# Minibinder side chains at the surface of a twin-arginine translocation pathway signal protein

The target was a twin-arginine translocation pathway signal protein from Bacteroidota.

Target sequence: MERRVAVKNLVLAAGSVITLPSWMKAFGAGSPTHLSSFSASEQQILASITDTIIPAGNSIGALSVGVDKYFQKVVDDCYEKADQENVKKGLQQLEAAAQKEYSKSFTNCSQQERQALLEKWSRSQDKNEKEFFNLVKRETILGYNTSQQVLAGILNYKVAPGHYYGCVPLAPKAG

Starting minibinder sequence: QTQYERVGEKLSEEEYEGFVYTLMRVRDIYLFLMENSKSKKDRYKIYMMYGKIVEYLFNSVLNQ

This is the structural model for those sequences.
């Protein structure tokens, strides 16, 4: 694959919506009417999953940028009903597996225990376990890579302070 | 190691900056489409396409 693949991806910029204040509208779309459909227990398990897949270290972790909250919003706003139910079933099954394997909730497992369990599911012959792992990994990576904190942090490191698109500063996303 | 760190190892500084701006533009288009969507079925389609595009962009560099 040639470097022209990266240039081909830039062709979308010719019809770009960069002139739209979309980053400001994205924050406004998070109004109080978007209450999570996930229980407190399910939210804790999901936070622990995202922390396990992209933990904090030399770089900011998925939990610090709110990937767990992003995932909940995406499932609530974009997933079909059956897929929403499958996500919640998978969270419950992961909790049951943690109880069986380690005699504690997934959230209370150590980092190593959580990682071992997710790795086991990534190789599982059980289609449901394997597909759930693939889903949470994909959503965690997508949410992290497209988060405002990650994107803005990269640009601020590479670009001189005070550089603007459309004459407004970037709004920081609350963590 | 994040996917951005891995991409940064394979691209020049200018190529990396272009890659990041491209992702921001894709994200802006996605947010615009979501904001103007008329149904949950449309939001599902938009989101699935968005995920595929973002994965494609990363894989086009990481699989070289």
């Amino acid at each position: 694959m040639e470097r022209r693949v990266a240039v081909k991806n830039l062709v979308l910029a010719a019809g770009s919506v960069i002139t739209l204040p979309s980053w400001m509208k994205a924050f406004g779309a998070g109004s109080p009417t978007h209450l999570s459909s996930f229980s407190a227990s399910e939210q804790q398990i999901l936070a622990s999953i995202t922390d396990t897949i992209i933990p904090a270290g030399n770089s900011i972790g998925a939990l610090s940028v709110g990937v767990d909250k992003y995932f909940q919003k995406v499932v609530d706003d974009c997933y079909e009903k059956a897929d929403q139910e499958n996500v919640k079933k998978g969270l419950q099954q992961l909790e049951a597996a943690a109880q069986k394997e380690y005699s504690k909730s997934f959230t209370n497992c150590s980092q190593q225990e959580r990682q071992a369990l997710l790795e086991k599911w990534s190789r599982s012959q059980d289609k449901n376990e394997k597909e759930f792992f693939n889903l949470v990994k994909r959503e965690t990576i997508l949410g992290y890579n497209t988060s405002q904190q990650v994107l803005a942090g990269i640009l601020n490191y590479k670009v001189a302070p005070g550089h603007y698109y459309g004459c407004v500063p970037l709004a920081p996303k609350a963590g | 190691q994040t996917q951005y760190e891995r991409v940064g190892e394979k691209l020049s500084e200018e190529e990396y900056e272009g890659f990041v701006y491209t992702l921001m533009r894709v994200r802006d288009i996605y947010l615009f489409l979501m904001e103007n969507s008329k149904s949950k079925k449309d939001r599902y389609k938009i989101y699935m396409m968005y995920g595929k595009i973002v994965e494609y962009l990363f894989n086009s560099v990481l699989n070289q």

All structures and binding outcomes described here were computed rather than measured.

## Helix 3 opposite target E139

The first step, Y47E, replaced a binder tyrosine in helix 3 that hydrogen-bonded to target Y70 and E139 and also lay against V74, C78, Y79 and L142. Predicted affinity decreased, and the starting design remained the running best. In a shifted pose, the glutamate kept the bond to target Y70 but brought its negative charge close to E139, so repulsion was a likely cause.

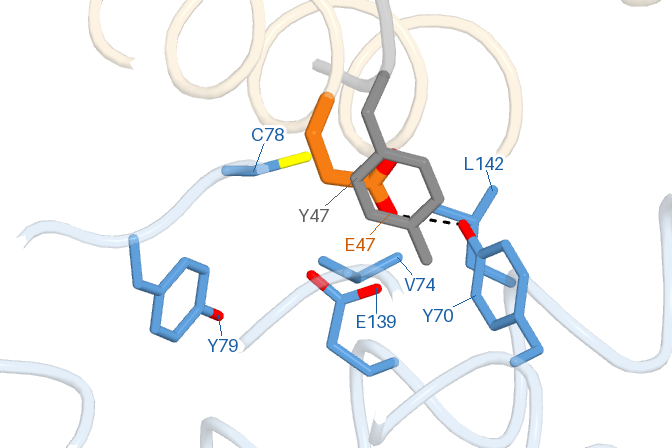
Y47E, with the old side chain in gray, the new one in orange, and target Y70, V74, C78, Y79, E139 and L142 in blue. In every panel, a dashed line is a polar contact in that particular model; the text follows the consensus of the predictions, so the two can differ.

Y47H replaced the same tyrosine with a smaller ring. Predicted affinity increased, and this variant became the running best. The histidine touched target V74 and hydrogen-bonded to E139, while binder K40 and Y44 gained contacts with target D77 and Y79. Those gains had also appeared with glutamate, suggesting that a smaller residue let the helix settle, but was useful only if compatible with the nearby acid.

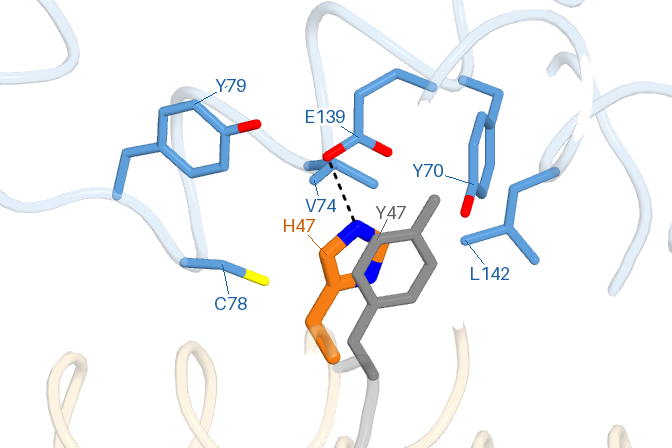
Y47H among target Y70, V74, C78, Y79, E139 and L142.

## Positions across the three helices

F19I changed a helix 2 phenylalanine that only grazed target V7 and V11. The result was a large predicted loss, and the mutation was dropped. The isoleucine had no stable target contact and, although some contacts formed elsewhere, binder Q3 and Y4 lost their hydrogen bonds to target N145. The phenylalanine may have supported the binder's own fold, since its direct contacts did not explain the loss.

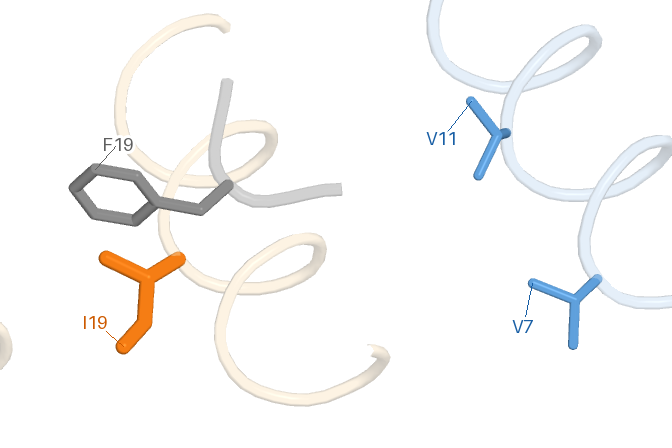
F19I near target V7 and V11.

In helix 3, Y44W enlarged a ring that rested on target C78 and Y79. Predicted affinity was about the same, so tyrosine stayed. The pose shifted, but tryptophan covered the same residues, suggesting that either aromatic ring could serve.

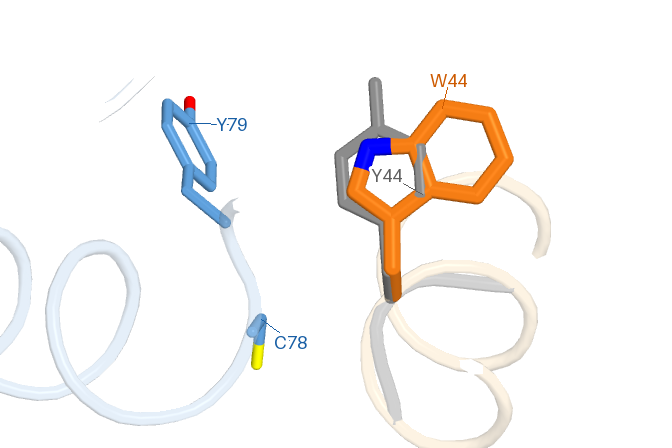
Y44W beside target C78 and Y79, with the old binder superposed on the new pose.

E9K reversed a charge in helix 1 at a position without persistent target contact. The modelled interaction was essentially unchanged, and the mutation was not kept. Lysine found no steady partner either, which probably made the charge unimportant.

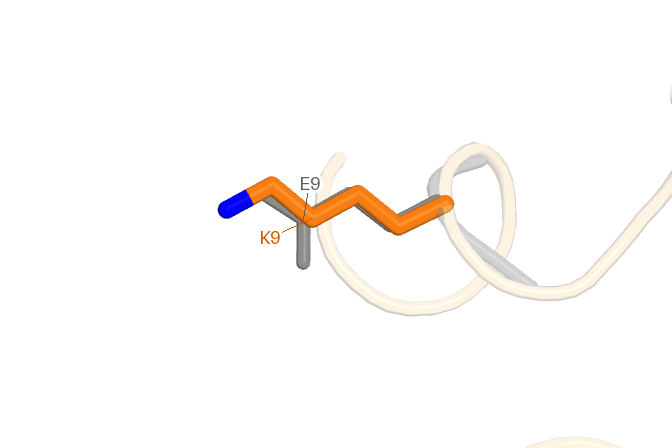
E9K, with the old binder overlaid on the new pose and no target residue near enough to draw.

The next step was M24L+S60K. Binder M24, in helix 2, lay against target L151 and L155, while binder S60, in helix 3, brushed target R3 and V7. Predicted affinity hardly moved, and neither mutation was retained. In the shifted pose, leucine kept the contact with target L151 and lysine made no lasting contact; the shorter hydrophobic side chain appeared sufficient.

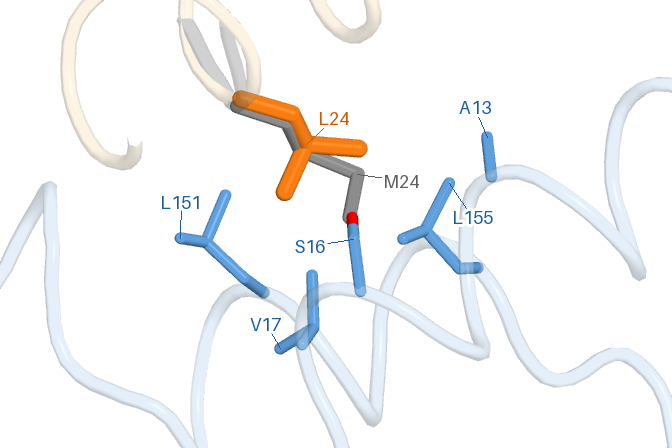
M24L with target A13, S16, V17, L151 and L155, the old binder superposed on the new pose.

E17R reversed the charge of a helix 2 residue in faint contact with target K158 and V159. There was no clear predicted gain or loss, and glutamate remained. The arginine did not engage the target steadily, suggesting that the earlier proximity of opposite charges had contributed little.

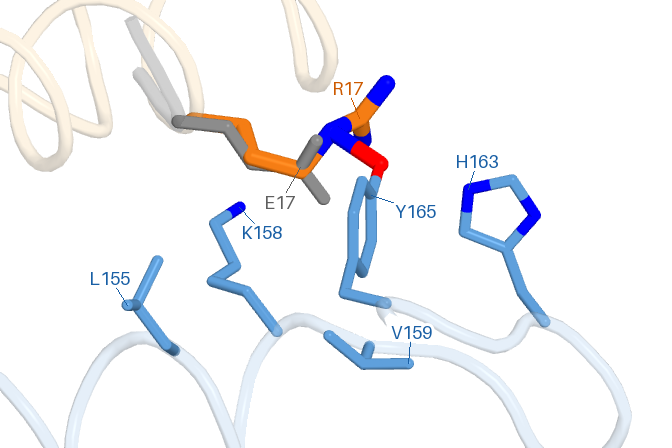
E17R near target L155, K158, V159, H163 and Y165.

N59D put an acid in place of a helix 3 amide that had no regular target partner. Predicted affinity stayed level, and the running best stood. The aspartate was likewise unengaged, the probable reason for its lack of effect.

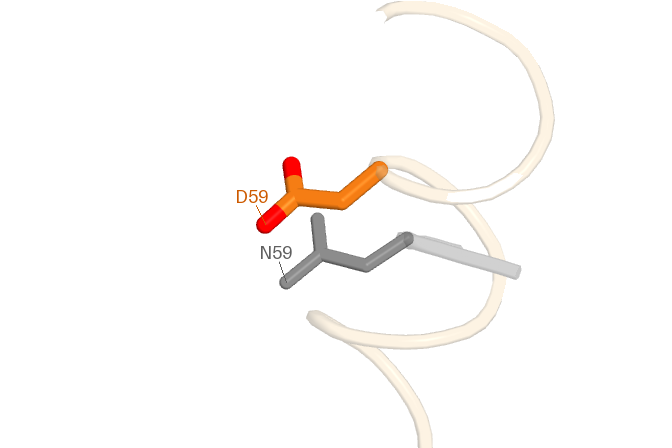
N59D, with no target residue within drawing distance.

## Target N145 and other parts of the binding surface

Y4R+E5Y altered neighbouring residues in helix 1. Binder Y4 hydrogen-bonded to the backbone of target N145 and nestled against N145, V150 and I154, whereas binder E5 only skimmed target S59. The modelled interface deteriorated sharply, and the pair was rejected. The pose moved, the arginine met target I54, the new tyrosine met target Y164, and binder Q3 lost its bond to target N145. Removing the ring from a largely hydrophobic patch was a plausible cause, although the two mutations were not separated.

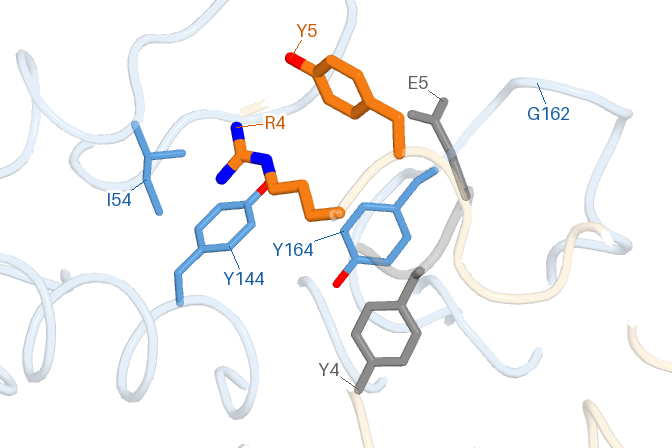
Y4R+E5Y with target I54, Y144, G162 and Y164, the old binder overlaid on the new pose.

Y30R+K40T followed. Binder Y30, in helix 2, lightly touched target Y70 and V74; binder K40, in helix 3, hydrogen-bonded to the backbone of target D76 and lay along D77, C78 and Y79. Predicted affinity was similar, and the pair was set aside. With the pose shifted, arginine remained marginal, threonine touched target E80, and binder Y44 and H47 gained a backbone hydrogen bond and a packing contact, respectively, with target C78. These may have offset the lysine's lost interactions.

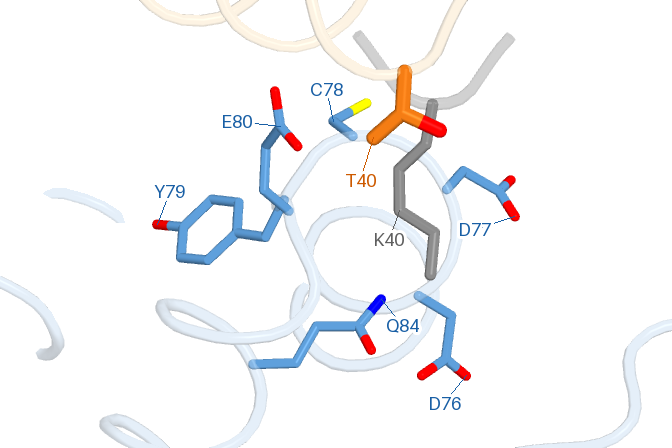
K40T beside target D76, D77, C78, Y79, E80 and Q84.

K10R exchanged basic residues at a helix 1 position that made a backbone hydrogen bond with target R4. The modelled interaction was about as strong as before, so lysine stayed. Arginine held no stable contact, implying that the bond had mattered little.

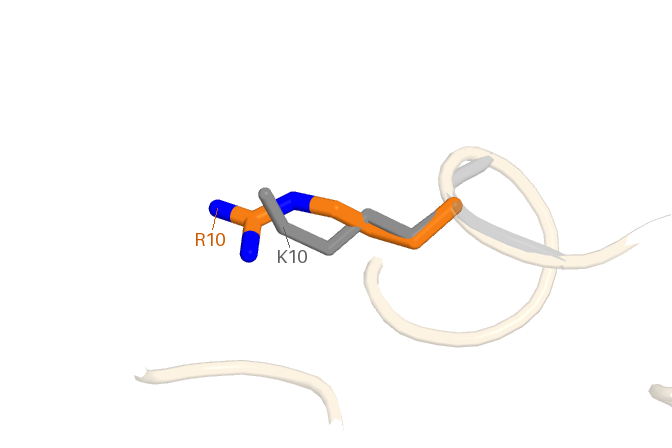
K10R, with the old binder superposed on the new pose and no target residue close enough to show.

In helix 2, Y21K replaced a ring that in the running best only grazed target I18. Predicted affinity held steady, and the mutation was not adopted. The pose shifted and lysine brushed target L155, so neither side chain seemed to contribute much.

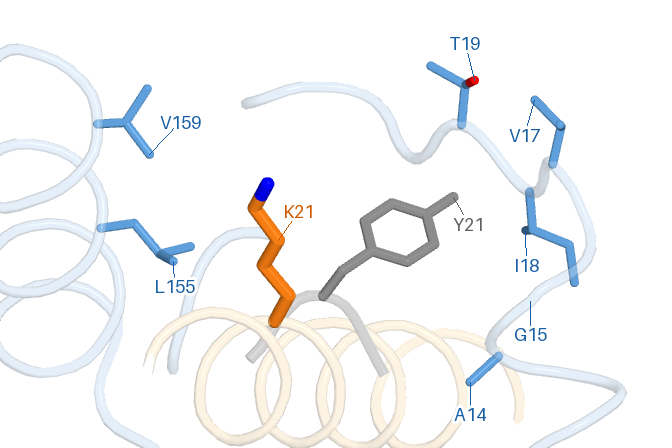
Y21K among target residues including V17, I18, L155 and V159.

E13A shortened a helix 2 glutamate that lacked a consistent target contact. This left predicted affinity much the same and the running best unchanged. Alanine came just within reach of target K158 in a shifted pose, probably too slight a contact to matter.

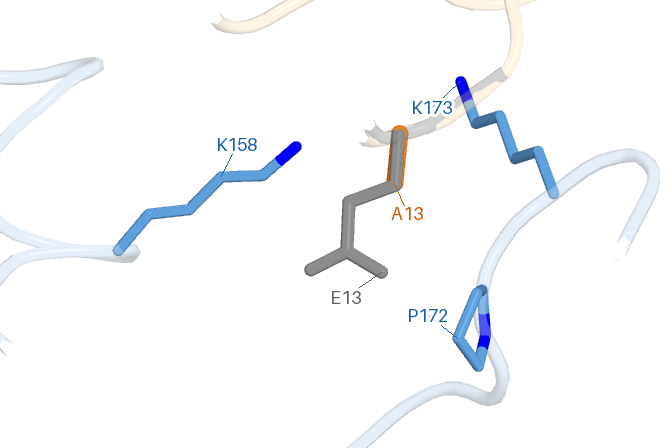
E13A near target K158, P172 and K173, with the old binder overlaid on the new pose.

Y4W replaced the helix 1 tyrosine that sat against target N145, V150 and I154. The modelled interaction got stronger, and Y4W joined Y47H in the running best. The pose adjusted, and tryptophan preserved those contacts, including the hydrogen bond to the target N145 backbone, while also reaching L151. The larger ring probably covered more hydrophobic surface while still offering a hydrogen-bond donor, a combination that arginine had lacked.

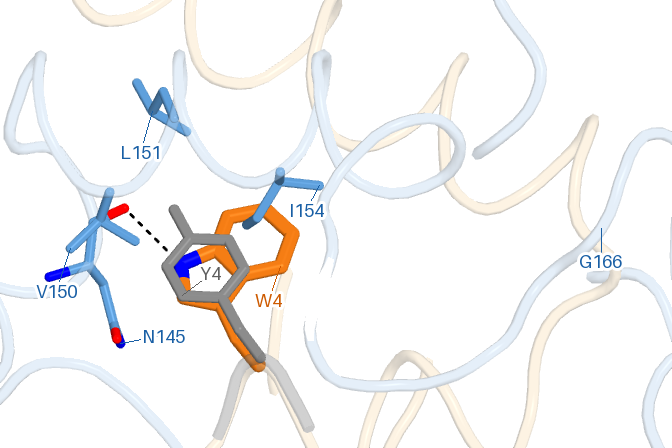
Y4W with target N145, V150, L151, I154 and G166.

## Target C78 and binder helix 2

R43P substituted a helix 3 arginine that hydrogen-bonded to the backbone of target D77 and leaned on C78. Predicted affinity was lower, and arginine was retained. Proline still touched target C78 in the shifted pose, but the hydrogen bond disappeared, as did the contact of binder K40 with target D77. These losses, perhaps with strain from proline in a helix, apparently outweighed contacts gained elsewhere.

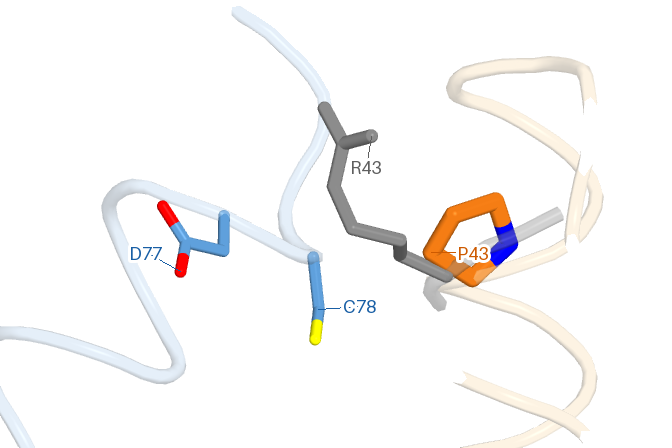
R43P beside target D77 and C78.

E15V+G18M placed hydrophobic side chains at two helix 2 positions without steady target contacts. Predicted affinity showed no real change, and neither mutation was carried forward. Although the pose shifted, both new residues stayed unengaged, presumably leaving little target surface for them to bury.

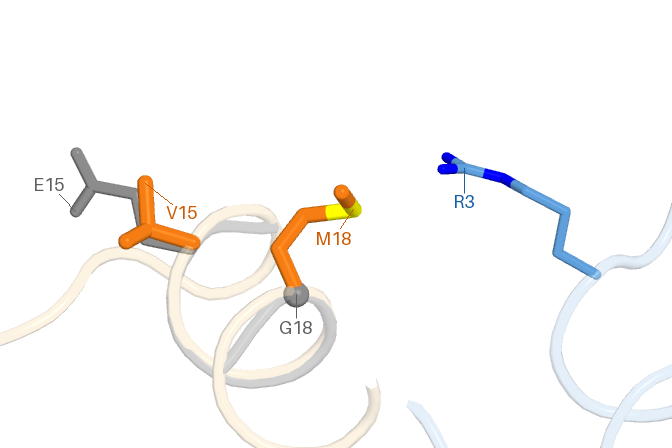
E15V+G18M with target R3, the old binder superposed on the new pose.

L23I+M34L also changed helix 2, where binder L23 made only glancing contact with target L151 and binder M34 then rested on target F27. The modelled interface improved, and both mutations entered the running best. In the new pose, isoleucine fitted against target T146 and L151, and leucine against target C78. Binder E5 and Y44 also gained hydrogen bonds to the backbones of target S59 and C78, respectively. Closer hydrophobic packing was a likely reason, but neither mutation could be credited alone.

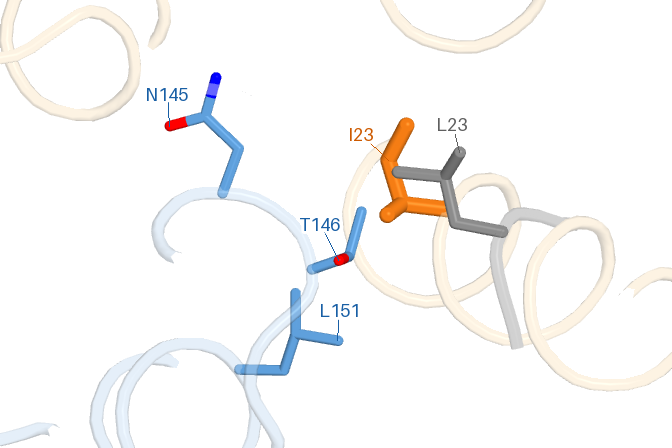
L23I with target N145, T146 and L151.

## The interface the predictions favored

The best design overall carried Y4W+L23I+M34L+Y47H. Its predicted affinity was far higher than that of the starting design, and its interface was modelled with confidence.

Final minibinder sequence: QTQWERVGEKLSEEEYEGFVYTIMRVRDIYLFLLENSKSKKDRYKIHMMYGKIVEYLFNSVLNQ

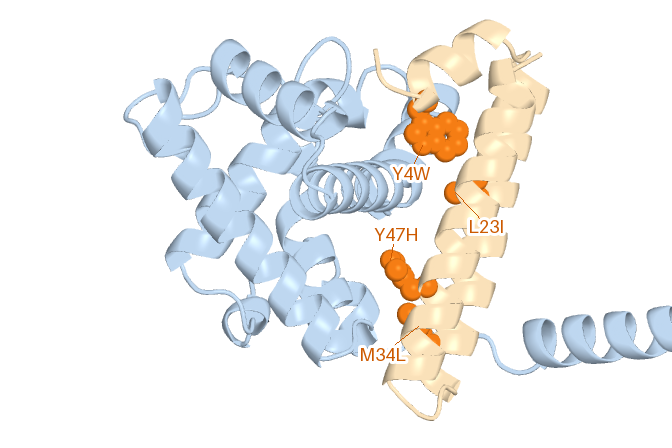
The final complex, with the target in pale blue, the binder in pale orange and side chains that differ from the start as orange spheres.

Around target N145, V150, L151 and I154, the predictions favored a large aromatic hydrogen-bond donor at binder position 4, with tryptophan ahead of tyrosine. Both large predicted losses coincided with binder positions 3 and 4 losing their bonds to target N145. Nearby, hydrophobic binder residues 20, 23 and 24 covered target L151. Binder R27 and Y50 hydrogen-bonded to target T146, and binder V54 and F58 added packing, although these four were never varied.

Around target C78 and E139, the predictions favored a compact polar ring, histidine, at binder position 47, arginine over proline at 43, and either tyrosine or tryptophan at 44. Leucine at 34 was favored together with isoleucine at 23. Charge changes at loosely engaged binder positions generally made little predicted difference. The changes to avoid were an acid facing target E139, proline at binder position 43, Y4R+E5Y, and isoleucine in place of binder F19, even though that phenylalanine scarcely met the target.